The target was thioredoxin domain-containing protein 17 from Danio rerio.

Target sequence: MSKYEEVAVHGYEEFCKAVSDRKGKEIFAYFSGDKDEHGKSWCPDCVKAEPVVRAELPHLPEGTVFIYCQVGDRPYWKDSNNDFKKTLKLTGVPTLLRYGTPQKLVEEECFKADLVRMMFTED

Starting minibinder sequence: SEKKFIKGIRQLFKLMLLKFKNKAMETGSEEGIRKIFRDEFEEFVRDVIEAVPQFLEEEREERLKNQ

Co-folded model of the target and the binder:
């Protein structure tokens, strides 16, 4: 199994710090709506996608960072001026992004195992 | 560098093709297939165009270091 670092963050500021602390590393970021007290995201697509994304994580190249980011509650996410939409140009949740590149999966794409594996594998 | 840029574009293109294949398998018409490809390819083109300014800046900086 490949060795990758997993980092869990809440909100935009924590996300930015996690990225800045890992300059020079390959970073894949997964953005999900916040989980409630039972561990369930307010976003149904996020609930569906998470097990698919996690099943493919062993395919990550060695030394890669996987950032699991809870973006905020539903009102925050629905604000079109939230930090994730303004700076990262995110259009929906879930989003799986190869940070610093346009390579991404959005919403229903995130629960297609072949697409997730394609994101995590190199040529 | 140039090799990184080309590799990135190749990965985007491969991803676009797989997204197209998955969506095309859900339609039974040539018109539906054509629309899906057009939509996916237009997104790919936008992504490439948006990456060009950073590539050009990186090439300019690399050239200056080597002078």
């Amino acid at each position: 199994m490949s060795k990758y670092e997993e980092v869990a963050v809440h909100g935009y500021e924590e996300f930015c710090k996690a990225v800045s602390d890992r300059k020079g590393k390959e970073i894949f970021a997964y953005f999900s709506g916040d989980k409630d007290e039972h561990g369930k995201s307010w976003c149904p697509d996020c609930v569906k996608a998470e097990p698919v994304v996690r099943a493919e994580l062993p395919h990550l190249p060695e030394g890669t960072v996987f950032i699991y980011c809870q973006v905020g509650d539903r009102p925050y996410w629905k604000d079109s001026n939230n930090d994730f939409k303004k700076t990262l140009k995110l259009t929906g949740v879930p989003t799986l992004l190869r940070y610093g590149t346009p390579q991404k999966l959005v919403e229903e794409e995130c629960f297609k195992a072949d697409l997730v594996r394609m994101m995590f594998t190199e040529d | 560098s140039e090799k990184k840029f080309i590799k990135g574009i190749r990965q985007l293109f491969k991803l676009m093709l797989l997204k197209f294949k998955n969506k095309a398998m859900e339609t039974g018409s040539e018109e539906g297939i054509r629309k899906i490809f057009r939509d996916e390819f237009e997104e790919f083109v936008r992504d490439v165009i948006e990456a060009v300014p950073q590539f050009l800046e990186e090439e300019r900086e690399e050239r200056l270091k080597n002078q």

All structures and effects on binding described here were computed rather than measured, and may be mistaken.

## Trial 1: K14I

In the binder's first helix, K14 lay against target M118 and formed a salt bridge with target D123. The change K14I was expected to leave affinity about the same, so the starting design remained the parent. I14 touched target E122 instead, while binder K7 paired with D123 and binder R10 shifted its salt bridge to E122. These neighbours may have compensated for the missing charge.

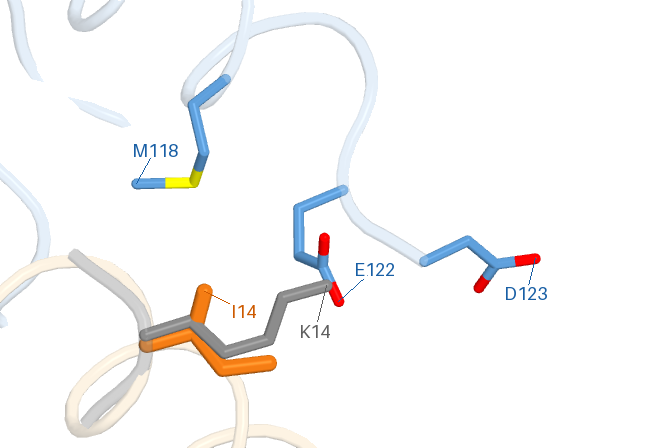
K14I is shown near target M118, E122 and D123, with the old side chain gray, the new one orange and target residues blue. Each close-up shows one of several predicted models, with close polar atoms joined by dashes; the text counts only contacts that most of the models share.

## Trial 2: R38E

R38E reversed a charge in the second helix, at a position without lasting target contact. It was expected to reduce affinity and was dropped. E38 made no steady contact either, and binder L15 lost its packing against target M118. The contacts did not explain this indirect effect.

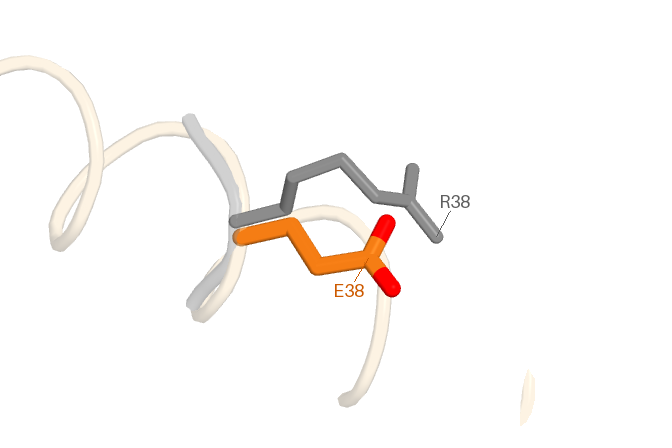
R38E is shown with no target residue near enough to draw.

## Trial 3: G8T, K19R and N22Y

This trial combined G8T, K19R and N22Y in the first helix. G8 had grazed target Q103, and N22 had hydrogen-bonded to target D114. K19 had packed against target E109 and L115, with a salt bridge to E109 and a hydrogen bond to the backbone of target K104.

Together the changes were expected to reduce affinity, and none was kept. T8 brushed target T101 through Q103, and Y22 added packing against target K112, D114 and L115. R19 preserved the lysine's polar bonds but not its packing, while binder K23 lost its salt bridge to E109. A poorer fit around E109 was a plausible cause, though no change was tested alone.

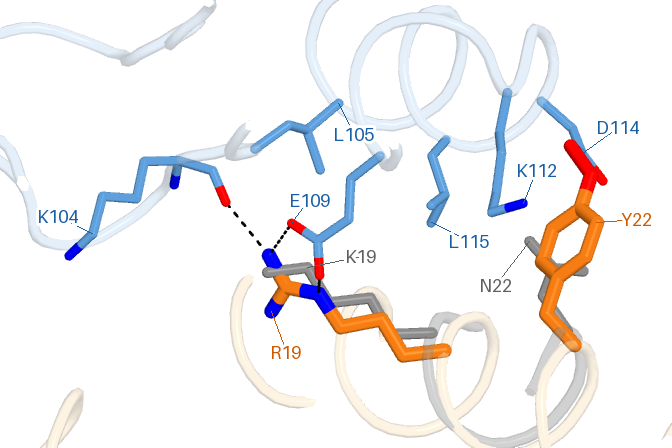
K19R and N22Y are shown with target K104, L105, E109, K112, D114 and L115.

## Trial 4: L12F, L15M and N22Y

L12F and L15M altered leucines that rested on target P102 and Q103 and on target M118 and M119, respectively, while N22Y again replaced the partner of target D114. Predicted affinity hardly moved, and the parent stayed. F12 kept the same partners, M15 also reached target L105 and L115, and Y22 packed as in trial 3. Binder L18 lost contact with M118, so the added packing may have come at a neighbour's expense.

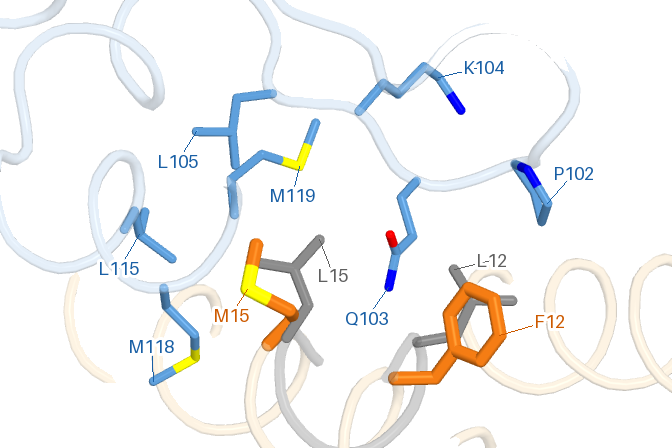
L12F and L15M are shown with target P102 through L105, L115, M118 and M119.

## Trial 5: D47N

D47, in the second helix, lay against target P102. Converting its carboxylate to an amide, D47N, was expected to enhance affinity, and this design became the parent. N47 still met P102, while binder Q11 gained packing against target Q103 and a hydrogen bond to the backbone of target M118. Proline offers no partner for a charge, so a neutral group was probably easier to shield from water there.

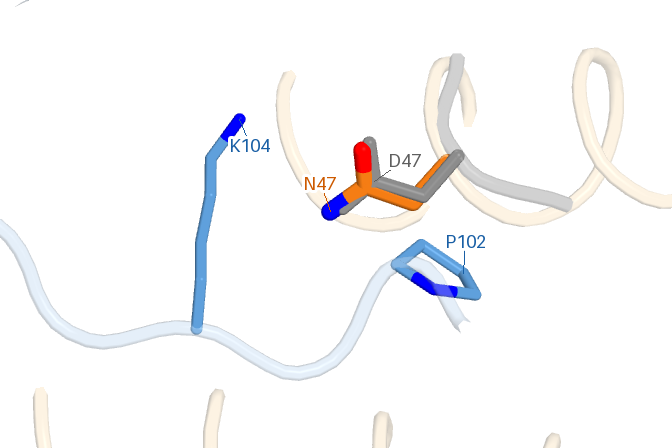
D47N is shown beside target P102 and K104.

## Trial 6: E30P

E30P placed proline near the start of the second helix, where the glutamate had no regular target partner. No appreciable effect on affinity was expected, and the change was set aside. P30 also stayed clear of the target. Helices often tolerate proline in their first turn, which may explain the lack of a penalty.

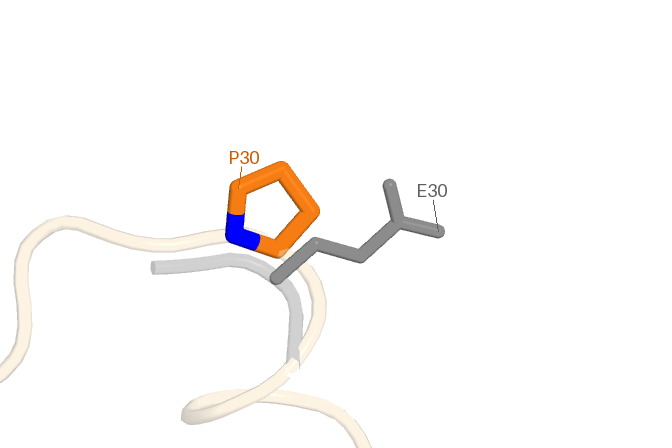
E30P is shown without any target residue in range.

## Trial 7: K7R, Q11R and Q54L

K7R, Q11R and Q54L were introduced together. K7 and Q54 had only skimmed target D123 and G100, respectively, whereas Q11 had touched target Q103 and bonded to the backbone of target M118.

The combination was expected to enhance affinity and was carried forward. R11 formed a salt bridge with D123 and hydrogen bonds to Q103 and the target backbone at M118, M119 and T121, despite the nearby positive charge of target R98. R7 and L54 made only light contact, but binder E43 paired with target K104 and binder A51 settled against target P102. Either helix could have supplied the gain.

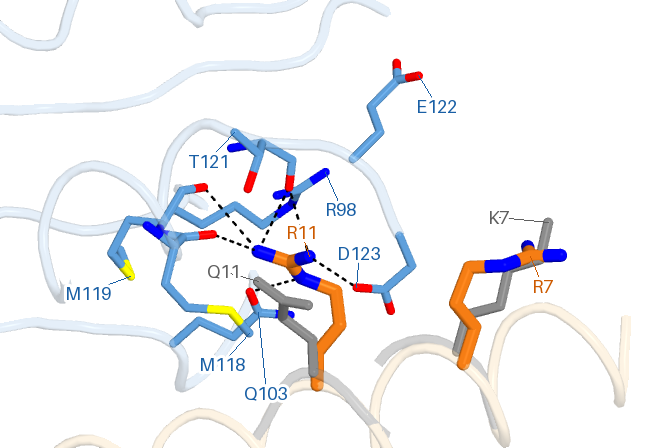
Q11R and K7R are shown with target R98, Q103, M118, M119 and T121 through D123.

## Trial 8: L12V, K19Y and K23R

L12V shortened the side chain lying on target P102 and Q103. K19Y and K23R replaced the lysines paired with target E109, of which K19 also touched target L115 and the backbone of target K104.

This set was expected to reduce affinity greatly and was discarded. The binder could not be placed reliably on the target, so no new contacts could be read. Losing the charge and slender shape of K19 was a reasonable suspect, but the other changes might also have contributed.

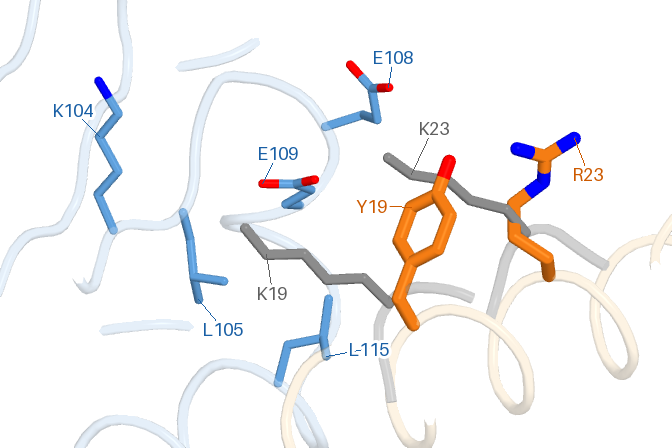
K19Y and K23R are shown with target K104, L105, E108, E109 and L115.

## Trial 9: M16F, E30P and E40L

M16F and E30P affected residues without steady target contacts, and E40L removed a negative charge close to target E109. Affinity was expected to stay much the same, and the parent was retained. None of the new side chains engaged the target. Any relief of repulsion may have been offset, since binder E43 approached E109 and lost its salt bridge with target K104.

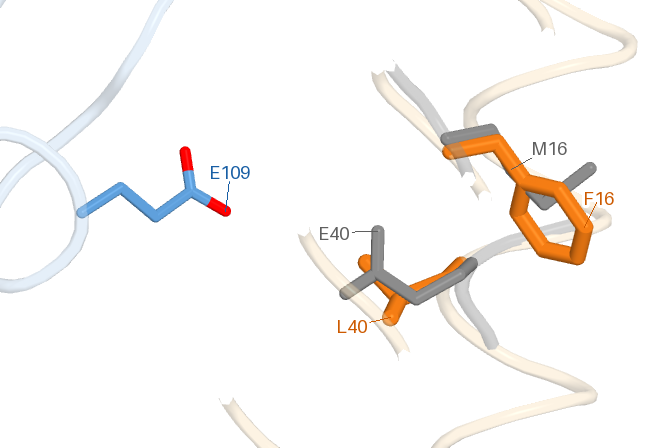
E40L and M16F are shown with target E109.

## Trial 10: E2L

Near the binder's amino terminus, E2L replaced a glutamate that had no persistent target contact. A slight enhancement of affinity was expected, and the change was kept. L2 found no target partner and the salt bridge from binder E43 to target K104 disappeared, so the contacts did not account for the gain.

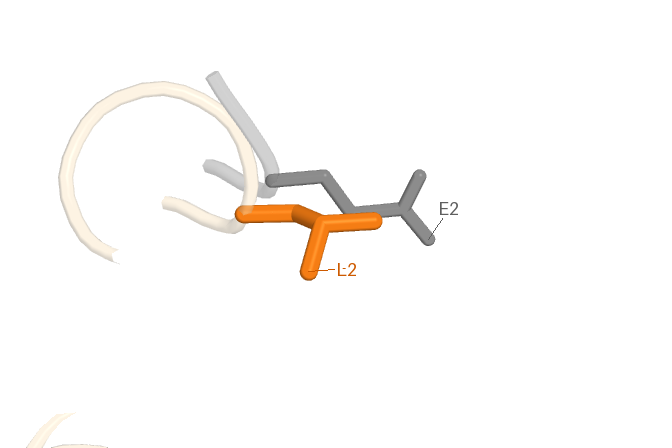
E2L is shown with no target residue close enough to include.

## Trial 11: L54M

In the current parent, L54 rested against target T101. With L54M, predicted affinity was essentially unchanged, so leucine stayed. M54 met the same threonine, although binder R11 lost its salt bridge to target D123. This site apparently accepted either nonpolar side chain.

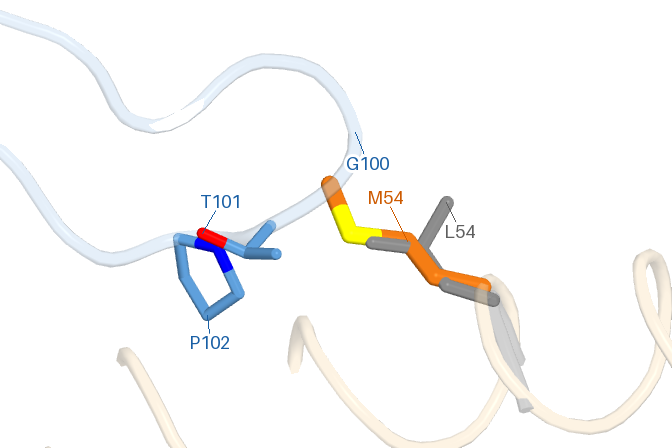
L54M is shown beside target G100, T101 and P102.

## Trial 12: N22V

N22V exchanged the amide that hydrogen-bonded to target D114 for a small nonpolar group. It was expected to enhance affinity slightly and entered the parent. V22 packed against target K112 and L115, and binder L15 regained contact with target M118. Covering a leucine and the hydrocarbon part of a lysine may have been worth more than a hydrogen bond that competed with water.

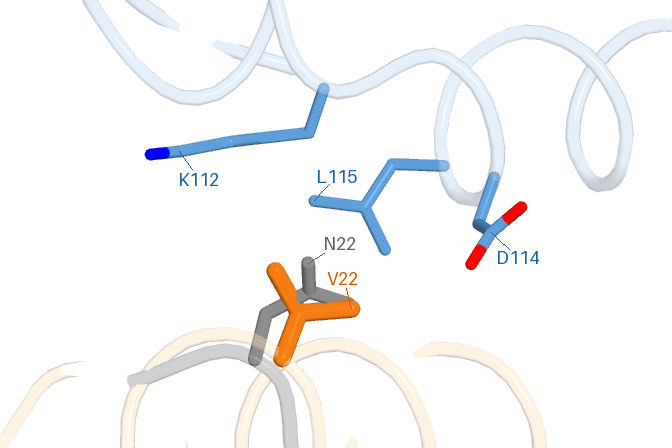
N22V is shown with target K112, D114 and L115.

## Trial 13: R11Q

R11Q restored the original glutamine in place of an arginine that bonded to target Q103, D123 and the backbone of M118 and T121. Little difference in affinity was expected, and the parent kept R11. Q11 preserved packing against Q103 and the bond to M118, which may have been sufficient. The arginine's larger network thus appeared dispensable here, casting doubt on it as the source of the gain in trial 7.

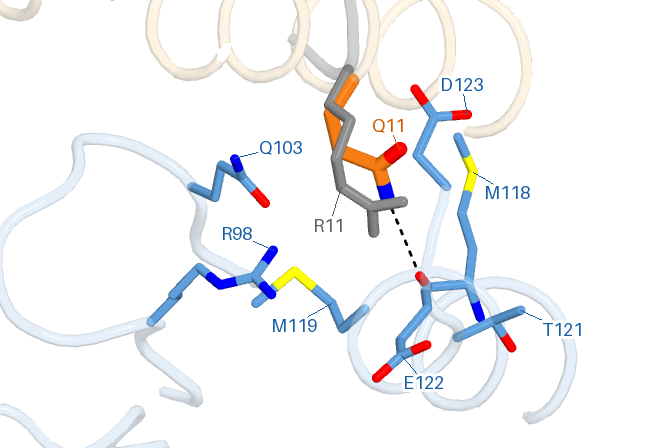
R11Q is shown among target R98, Q103, M118, M119 and T121 through D123.

## Trial 14: M25E, P53G and K65R

M25E in the first helix accompanied P53G and K65R in the second, all at positions lacking stable target contact. The trio was expected to enhance affinity slightly and was adopted. No contacts were gained or lost, leaving the reason and the responsible change unknown.

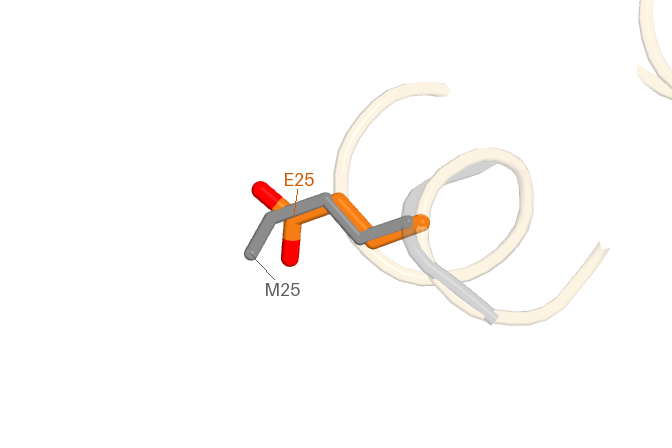
M25E is shown with no target residue within drawing distance.

## Trial 15: A51F

A51F put an aromatic ring where alanine had lightly touched target P102. Expected affinity remained level, and the change was not taken up. F51 packed against target T101 and P102, while binder R11 lost its hydrogen bonds to target Q103, M118 and T121 and gained a salt bridge with target E122. These gains and losses may have cancelled.

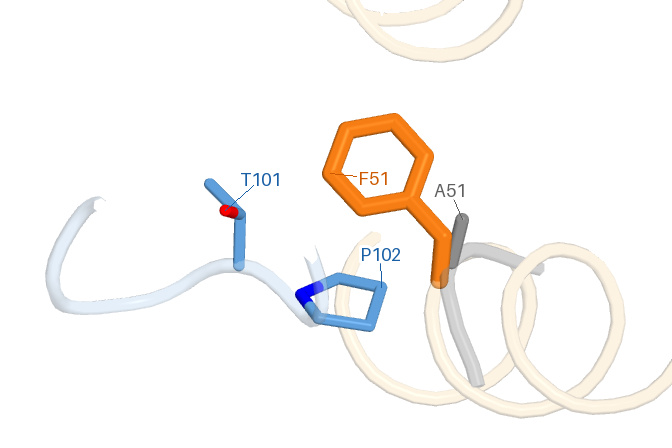
A51F is shown next to target T101 and P102.

## Trial 16: L18S

L18 lay across target L115 and M118. Making it small and polar with L18S was expected to reduce affinity slightly, so leucine was retained. S18 reached only M118, and binder R11 again rearranged its hydrogen bonds. Serine probably covered this hydrophobic surface less well, and it is also less favorable in a helix.

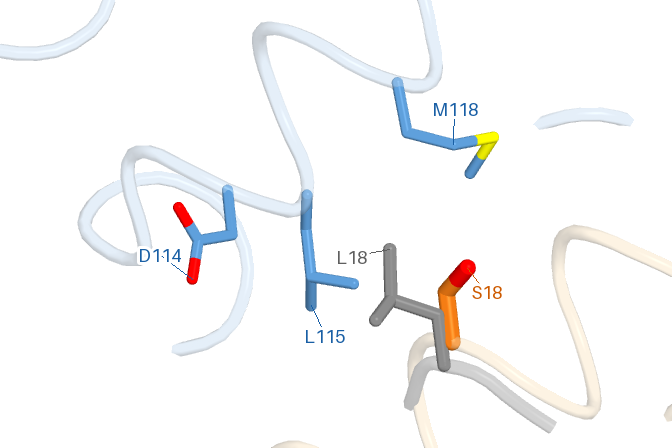
L18S is shown with target D114, L115 and M118.

## Trial 17: M16F, V22H and E31K

M16F and E31K changed residues with no steady target partners, while V22H replaced the valine against target K112 and L115. The set was expected to have no clear effect on affinity, and the parent stood. H22 kept the valine's contacts and added a hydrogen bond to target D114. That addition may have been balanced by the loss of contacts from binder K14 to target D123 and from binder L18 to target M118.

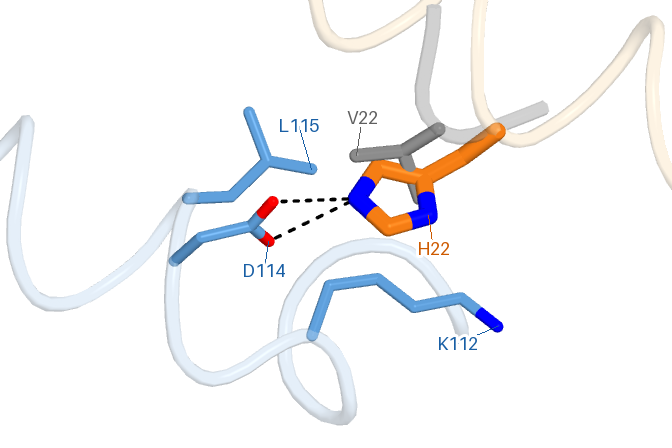
V22H is shown beside target K112, D114 and L115.

## The final design and the target's preferences

The best design was the parent established in trial 14, carrying E2L, K7R, Q11R, N22V, M25E, D47N, P53G, Q54L and K65R. Together these changes were expected to enhance affinity greatly over the start, and the interface was modelled with confidence.

Final sequence: SLKKFIRGIRRLFKLMLLKFKVKAEETGSEEGIRKIFRDEFEEFVRNVIEAVGLFLEEEREERLRNQ

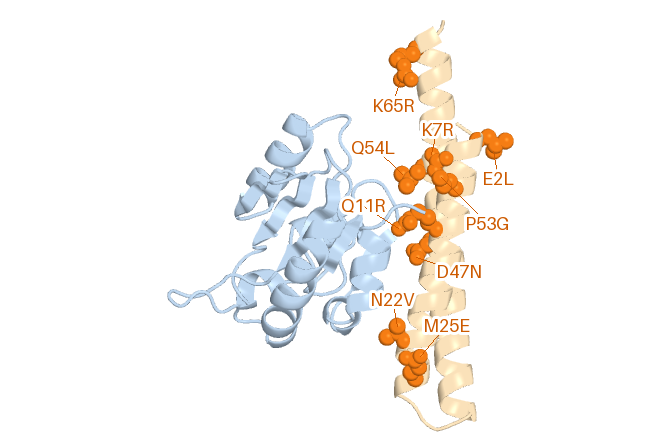
The whole final complex is shown with the target pale blue, the binder pale orange and side chains that differ from the start as orange spheres.

The predictions favored a nonpolar stripe along the binder's first helix: L12 against target P102 and Q103, L15 and L18 over the patch formed by target L115 and M118, and V22 against target K112 and L115. Polar residues flanked it. Binder K19 and K23 paired with target E109, with K19 also bonding to the backbone of target K104. At binder position 11, either arginine or glutamine could donate a hydrogen bond to the target backbone, whereas individual salt bridges to target D123 appeared replaceable. On the second helix, neutral N47 was preferred to aspartate against target P102.

The predictions disfavored serine at binder position 18 and glutamate at position 38. Both combinations that replaced K19 also fared worse, making that lysine prudent to keep, although its role was never isolated. Larger side chains at binder positions 12, 22 and 51 brought no predicted advantage in the designs tried, and the contacts they added tended to come with losses elsewhere.